A lysine on a helix, with a phenylalanine one turn away and acidic residues on either side, marked the site on this target, a putative NrdI-like protein from the Terrabacteria group. The binder was an antibody Fv. Nothing was measured in a laboratory: every structure and every outcome below was a computed prediction.

Target sequence: MVRIVYATRSGNGEKIVKSLNWTDDSLKITDGTERVEGDYVIFTYSTGKGAVPKPVRTFLEANPGVKAVVGSGSLENHAETFSFAADKISEAYHVPVLAKVNGSGTAEDIKQIREALSNY

Starting design: VH: QVQLVQSGAEVKKPGASVKVSCKASGYTFRLSETHWVRQAPGQGLEWMGYIFPFFGIIKYNEKFKGKATMTSDTSASTAYMELSSLRSDDTAVYYCARVEILGSGSMDYWGQGTTVTVSS VL: DIVMTQSPSTLSASVGDRVTITCKASQSIDEDLAWYQQKPGKAPKLLISDADSLESGVPSRFSGSGSGTEFTLTISSLQPDDFATYFCQQYDSLPLTFGQGTKLEIK

Binder residues carry H: for the heavy chain or L: for the light chain, and target residues carry no prefix. Numbering is sequential along each chain and follows no antibody scheme.

That lysine was K88, and in the starting model H:F52, H:F55, H:I101 and H:L102 gathered around it. H:I57 lay against F84, while H:R30 and H:K59 paired with E91 and E80. The acidic H:E33, L:D50 and L:D52 met K49, R57 and K54, respectively.

## Mutant 1: L:L96D

Introduced into the starting design, L:L96D produced a predicted gain in binding. The leucine, in CDR-L3, had made no lasting contact with the target, whereas the aspartate formed a salt bridge with K49 in a target loop. Offering this lysine another negative partner probably explained the gain. The swap was carried forward.

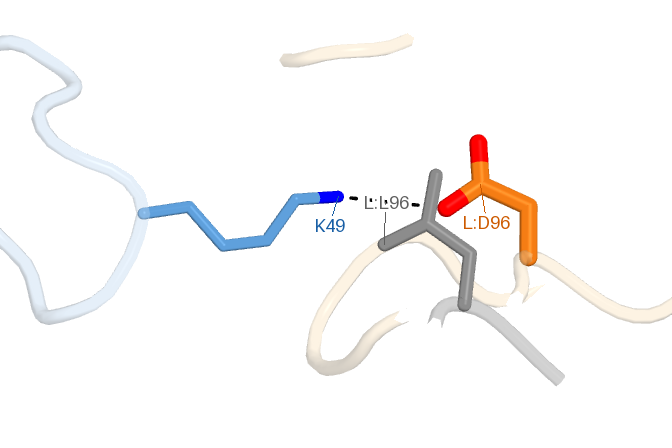
L:L96D beside K49, with the old side chain in gray, the new one in orange and the target residue in blue. Each close-up shows one of several predicted models, with close polar atoms joined by dashes; some don't hold up in repeat predictions, and the text doesn't count them.

## Mutant 2: H:I101E/H:L102F

The CDR-H3 pair H:I101E/H:L102F was modeled next, and it appeared to impair binding relative to the best design so far. H:I101 had rested against K88 and E91, but the glutamate made only a backbone hydrogen bond to K88. The phenylalanine kept the leucine's contacts with V52, K88, A92 and Y93, lost I89 and reached R57. Poorer nonpolar packing at either position may have been responsible, and neither swap was kept.

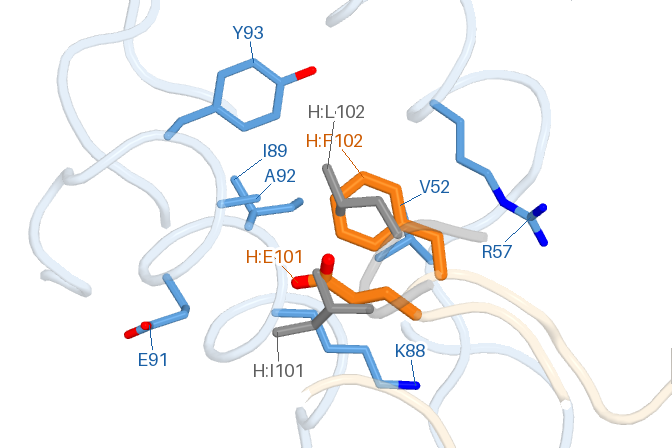
H:I101E/H:L102F with target residues V52, R57, K88, I89, E91, A92 and Y93.

## Mutant 3: H:L31H/L:E31R

With H:L31H/L:E31R in place, the target was predicted to be engaged about as well as by the best design so far. In CDR-H1, histidine lay against E91 as leucine had, and added a hydrogen bond. In CDR-L1, neither glutamate nor arginine held a steady contact. The extra bond came with no net benefit, and the pair was set aside.

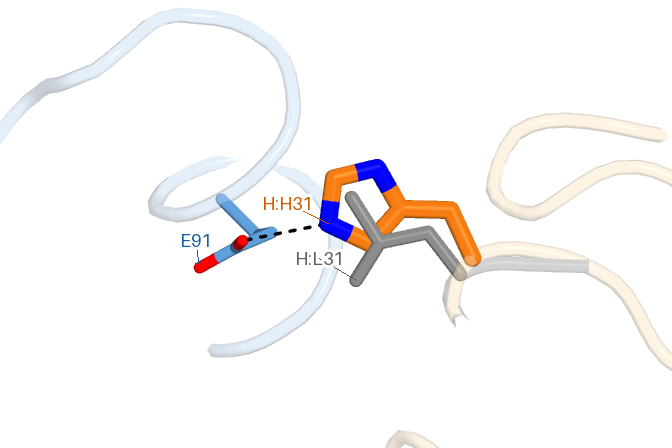
H:L31H next to target residue E91.

## Mutant 4: H:F54Y

Following H:F54Y, the target was expected to be bound about as well as before. This CDR-H2 phenylalanine had touched D87 and E91. Tyrosine touched only E91, and the salt bridge from H:R30 to E91 disappeared. The interface seemed to tolerate some rearrangement around these two acids, but the swap was not adopted.

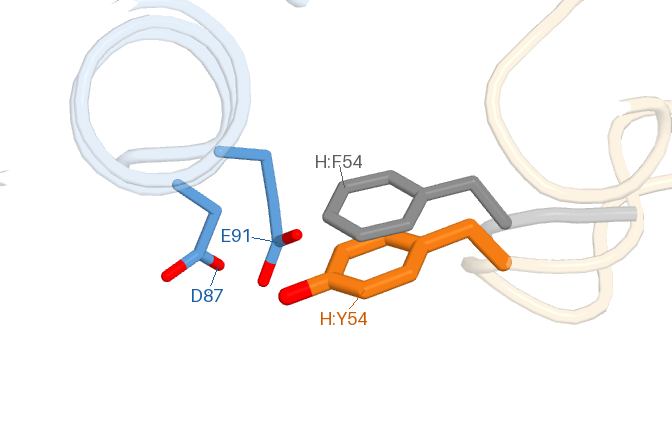
H:F54Y with target residues D87 and E91.

## Mutant 5: H:F52E

The H:F52E swap sharply reduced predicted affinity and was dropped. The CDR-H2 ring had lain against K88, whereas glutamate found no stable partner. H:F54 also lost D87, and H:I101 lost E91. A lysine offers a hydrocarbon stem as well as a charged tip, and this position was probably better placed to cover the stem than to pair with the charge.

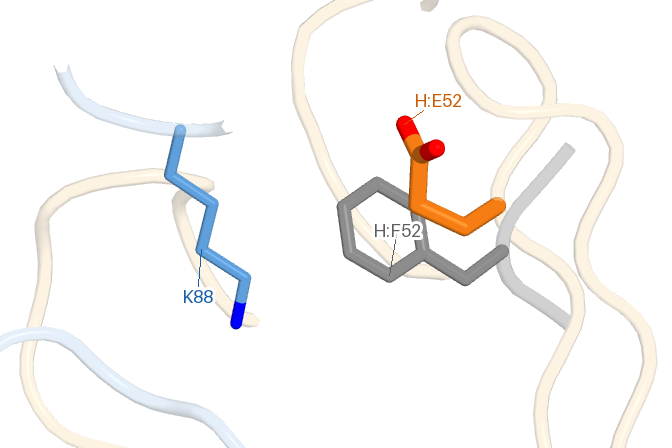
H:F52E beside target residue K88.

## Mutant 6: H:L102F/L:D50N

H:L102F/L:D50N in the binder was expected to lower affinity. Here phenylalanine kept all the leucine's partners and added R57. In CDR-L2, however, L:D50 had formed a salt bridge with R57 and a backbone hydrogen bond to K54, while the neutral asparagine merely grazed K54. H:E100 and L:S53 picked up R57 and K54, respectively. The missing charge, the bulkier ring or both could have caused the loss, and both swaps were discarded.

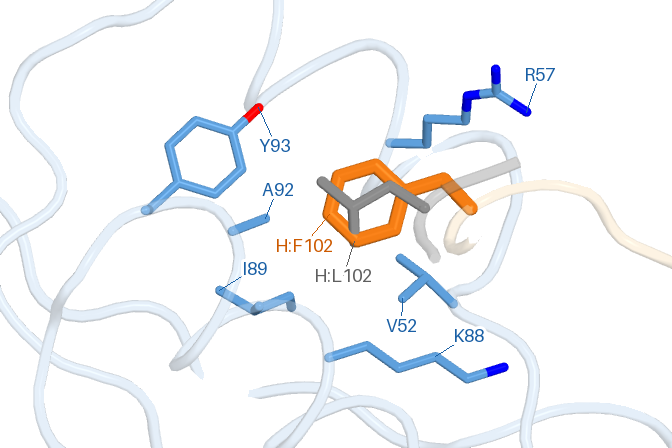
H:L102F among target residues V52, R57, K88, I89, A92 and Y93.

## Mutant 7: H:F55Y

Introduced into the best design so far, H:F55Y produced a loss in computed binding. Phenylalanine at this CDR-H2 position had nestled against F84, D87 and K88. Tyrosine formed hydrogen bonds with D87 and the backbone of F84, but no longer covered K88. Polar groups must shed water to bond at an interface, so the new bonds may not have repaid the lost packing. Phenylalanine stayed.

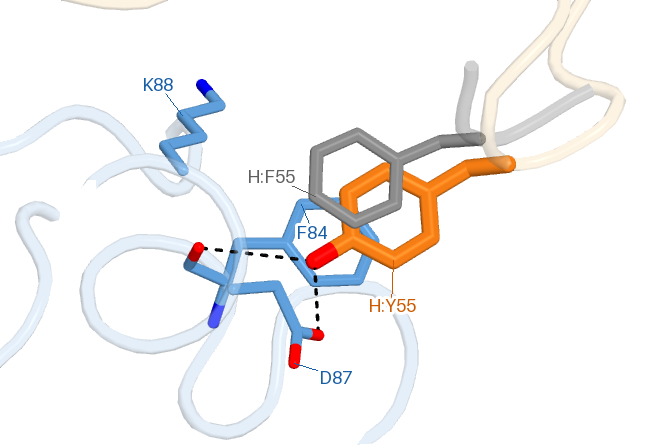
H:F55Y with target residues F84, D87 and K88.

## Mutant 8: H:L102E/L:E31R

What was modeled in this case was H:L102E/L:E31R, and it appeared to impair binding severely. The binder could not be placed reliably on the target, so no new contacts could be read. H:L102 had occupied a largely nonpolar patch, where a carboxylate would plausibly be costly. L:E31R had been tolerated in mutant 3, which cast suspicion on H:L102E without isolating it. Neither was kept.

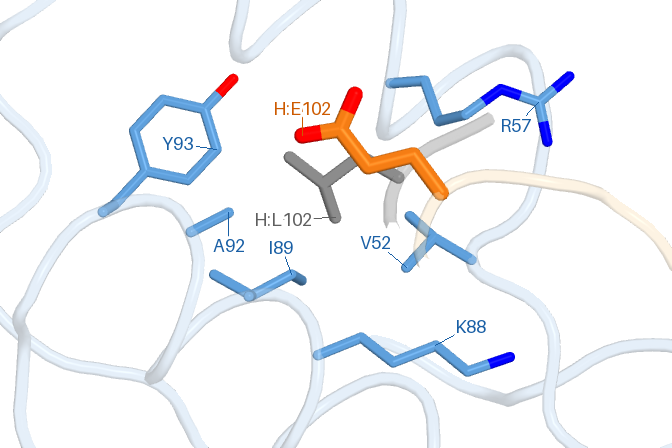
H:L102E with target residues V52, R57, K88, I89, A92 and Y93.

## Mutant 9: H:F54R/H:F55S

With H:F54R/H:F55S in place, predicted binding was far worse than for the best design so far. Arginine made a salt bridge with E91, but serine held none of the former ring's contacts with F84, D87 and K88, and H:F52 also slipped off K88. Removing two adjacent rings probably cost more packing than new salt bridges, including one from H:E33 to K88, could replace. The pair was dropped.

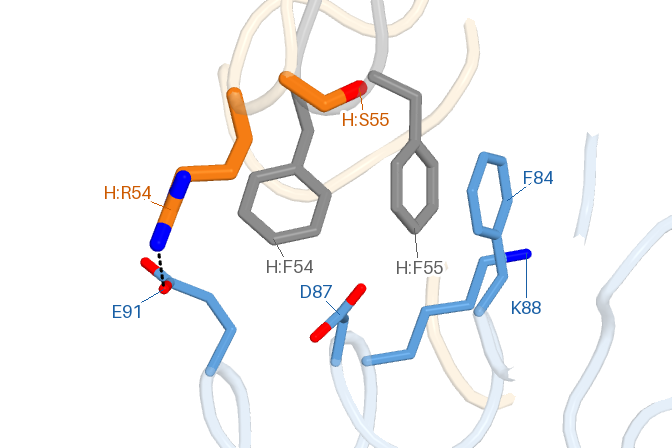
H:F54R/H:F55S with target residues F84, D87, K88 and E91.

## Mutant 10: L:D32H/L:Y91F

Following L:D32H/L:Y91F, the target was predicted to be bound better than by the best design so far. In CDR-L1, the aspartate had lacked a steady partner, whereas histidine lay against T47 and hydrogen-bonded to it. In CDR-L3, phenylalanine only brushed K49, to which tyrosine had made a backbone hydrogen bond. Meanwhile, L:D30 and L:E31 gained salt bridges with R9, and L:S53 a hydrogen bond to K54. This broader light-chain grip was the likely reason, and both swaps were carried forward with L:L96D.

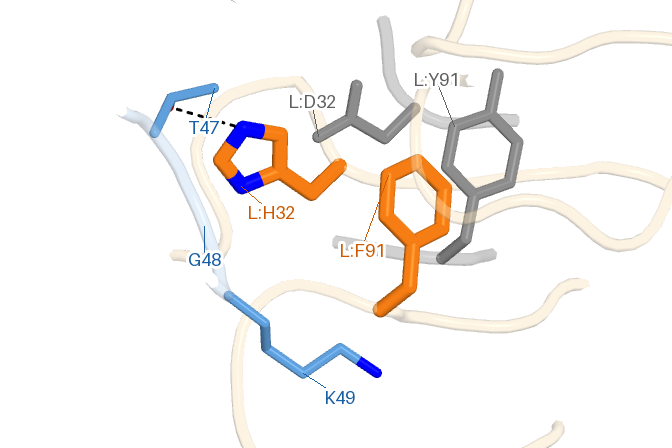
L:D32H/L:Y91F with target residues T47, G48 and K49.

## Mutant 11: H:F52W

The H:F52W swap reduced modeled affinity and was not kept. Tryptophan still rested on K88, while nearby H:F54 lost D87. That contact had also vanished without penalty in mutant 4, so the contacts did not fully explain the result. The larger ring may simply have fitted less well.

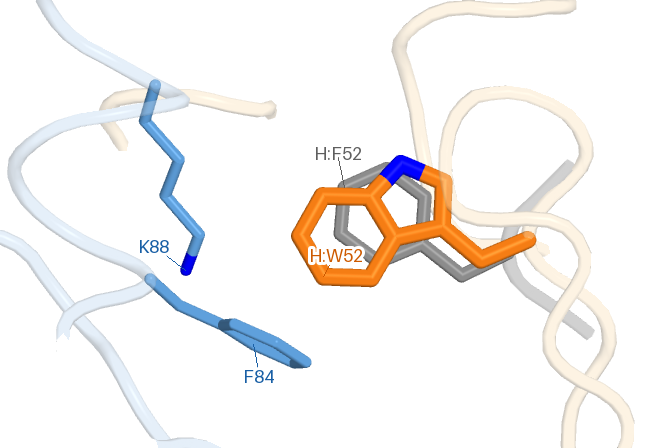
H:F52W near target residues F84 and K88.

## Mutant 12: L:F91I

L:F91I in the binder was expected to leave affinity essentially intact. Isoleucine, like phenylalanine, made only glancing contact with K49, which suggested that an aromatic ring mattered little here. The best design so far remained unchanged.

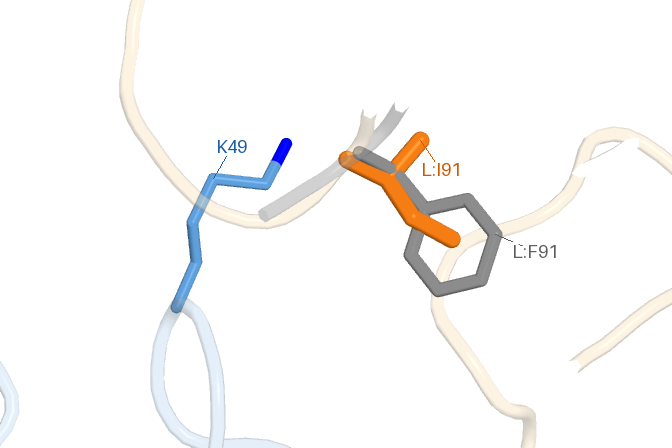
L:F91I beside target residue K49.

## Mutant 13: H:F54V/L:F91Y

Introduced into the best design so far, H:F54V/L:F91Y produced a predicted gain in binding. Valine kept E91 and gave up D87, while neighboring H:F55 extended its reach to E91. The restored light-chain tyrosine only skimmed K49. Elsewhere, H:L31 lost E91, H:F52 lost K88, and H:K59 lost its salt bridge with E80. A smaller neighbor may have let H:F55 settle better, but the contacts gave no clear explanation, and neither swap was tested alone. Both were carried forward.

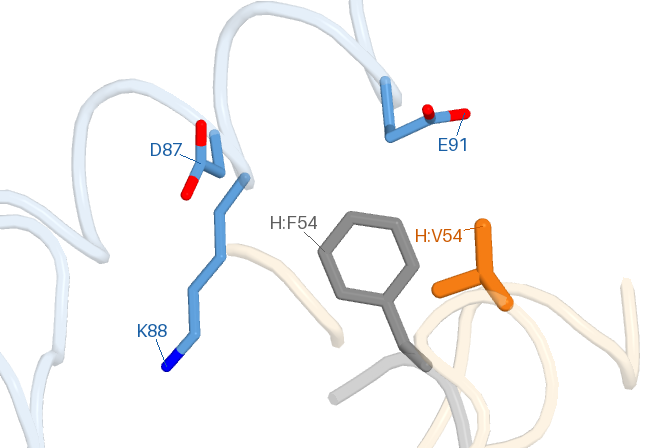
H:F54V with target residues D87, K88 and E91.

## Mutant 14: H:I101D/L:D92E

When H:I101D/L:D92E was modeled, it appeared to impair binding greatly, and it was not adopted. H:I101 had leaned on K88, but aspartate made no lasting contact. H:L102 also lost I89, and L:H32 lost its hydrogen bond to T47. In CDR-L3, either acid only grazed G48 and K49. As in mutant 2, an acid seemed a poor substitute for the nonpolar isoleucine, although a second swap was present both times.

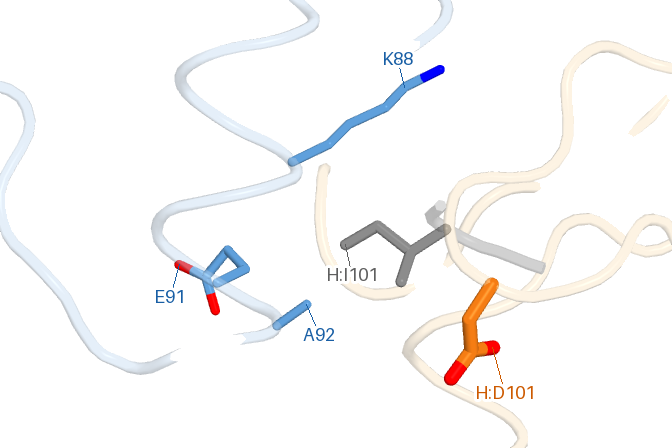
H:I101D with target residues K88, E91 and A92.

## What the predictions favored

The best design overall was mutant 13, which differed from the start by H:F54V/L:D32H/L:L96D and was predicted to bind far better, with a confidently modeled interface.

Its sequence: VH: QVQLVQSGAEVKKPGASVKVSCKASGYTFRLSETHWVRQAPGQGLEWMGYIFPVFGIIKYNEKFKGKATMTSDTSASTAYMELSSLRSDDTAVYYCARVEILGSGSMDYWGQGTTVTVSS VL: DIVMTQSPSTLSASVGDRVTITCKASQSIDEHLAWYQQKPGKAPKLLISDADSLESGVPSRFSGSGSGTEFTLTISSLQPDDFATYFCQQYDSLPDTFGQGTKLEIK

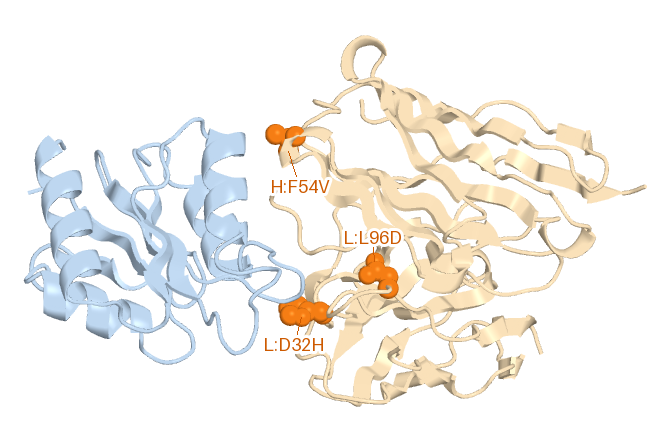
The whole final complex, with the target in pale blue, the binder in pale orange and side chains that differ from the start as orange spheres.

Along the helix bearing K88, the predictions favored nonpolar side chains: H:F55 and H:I57 against F84, H:I101 against K88, and H:L102 against I89, A92 and Y93. Valine sufficed at H:54, and phenylalanine was preferred at H:52, although its K88 contact was absent from the best design.

Around this core, they favored complementary polar groups: L:D96 for K49, L:D30 and L:E31 for R9, L:D50 for R57 and H:R30 for E91, with L:H32 and L:S53 hydrogen-bonding to T47 and K54. Position L:91 was permissive.

They disfavored glutamate or tryptophan at H:52 and tyrosine at H:55. With less certainty, because the swaps came in pairs, they also argued against acids at H:101 or H:102, phenylalanine at H:102, serine at H:55 and asparagine at L:50. Acids suited the target's outlying basic residues, while K88 was best met with nonpolar packing.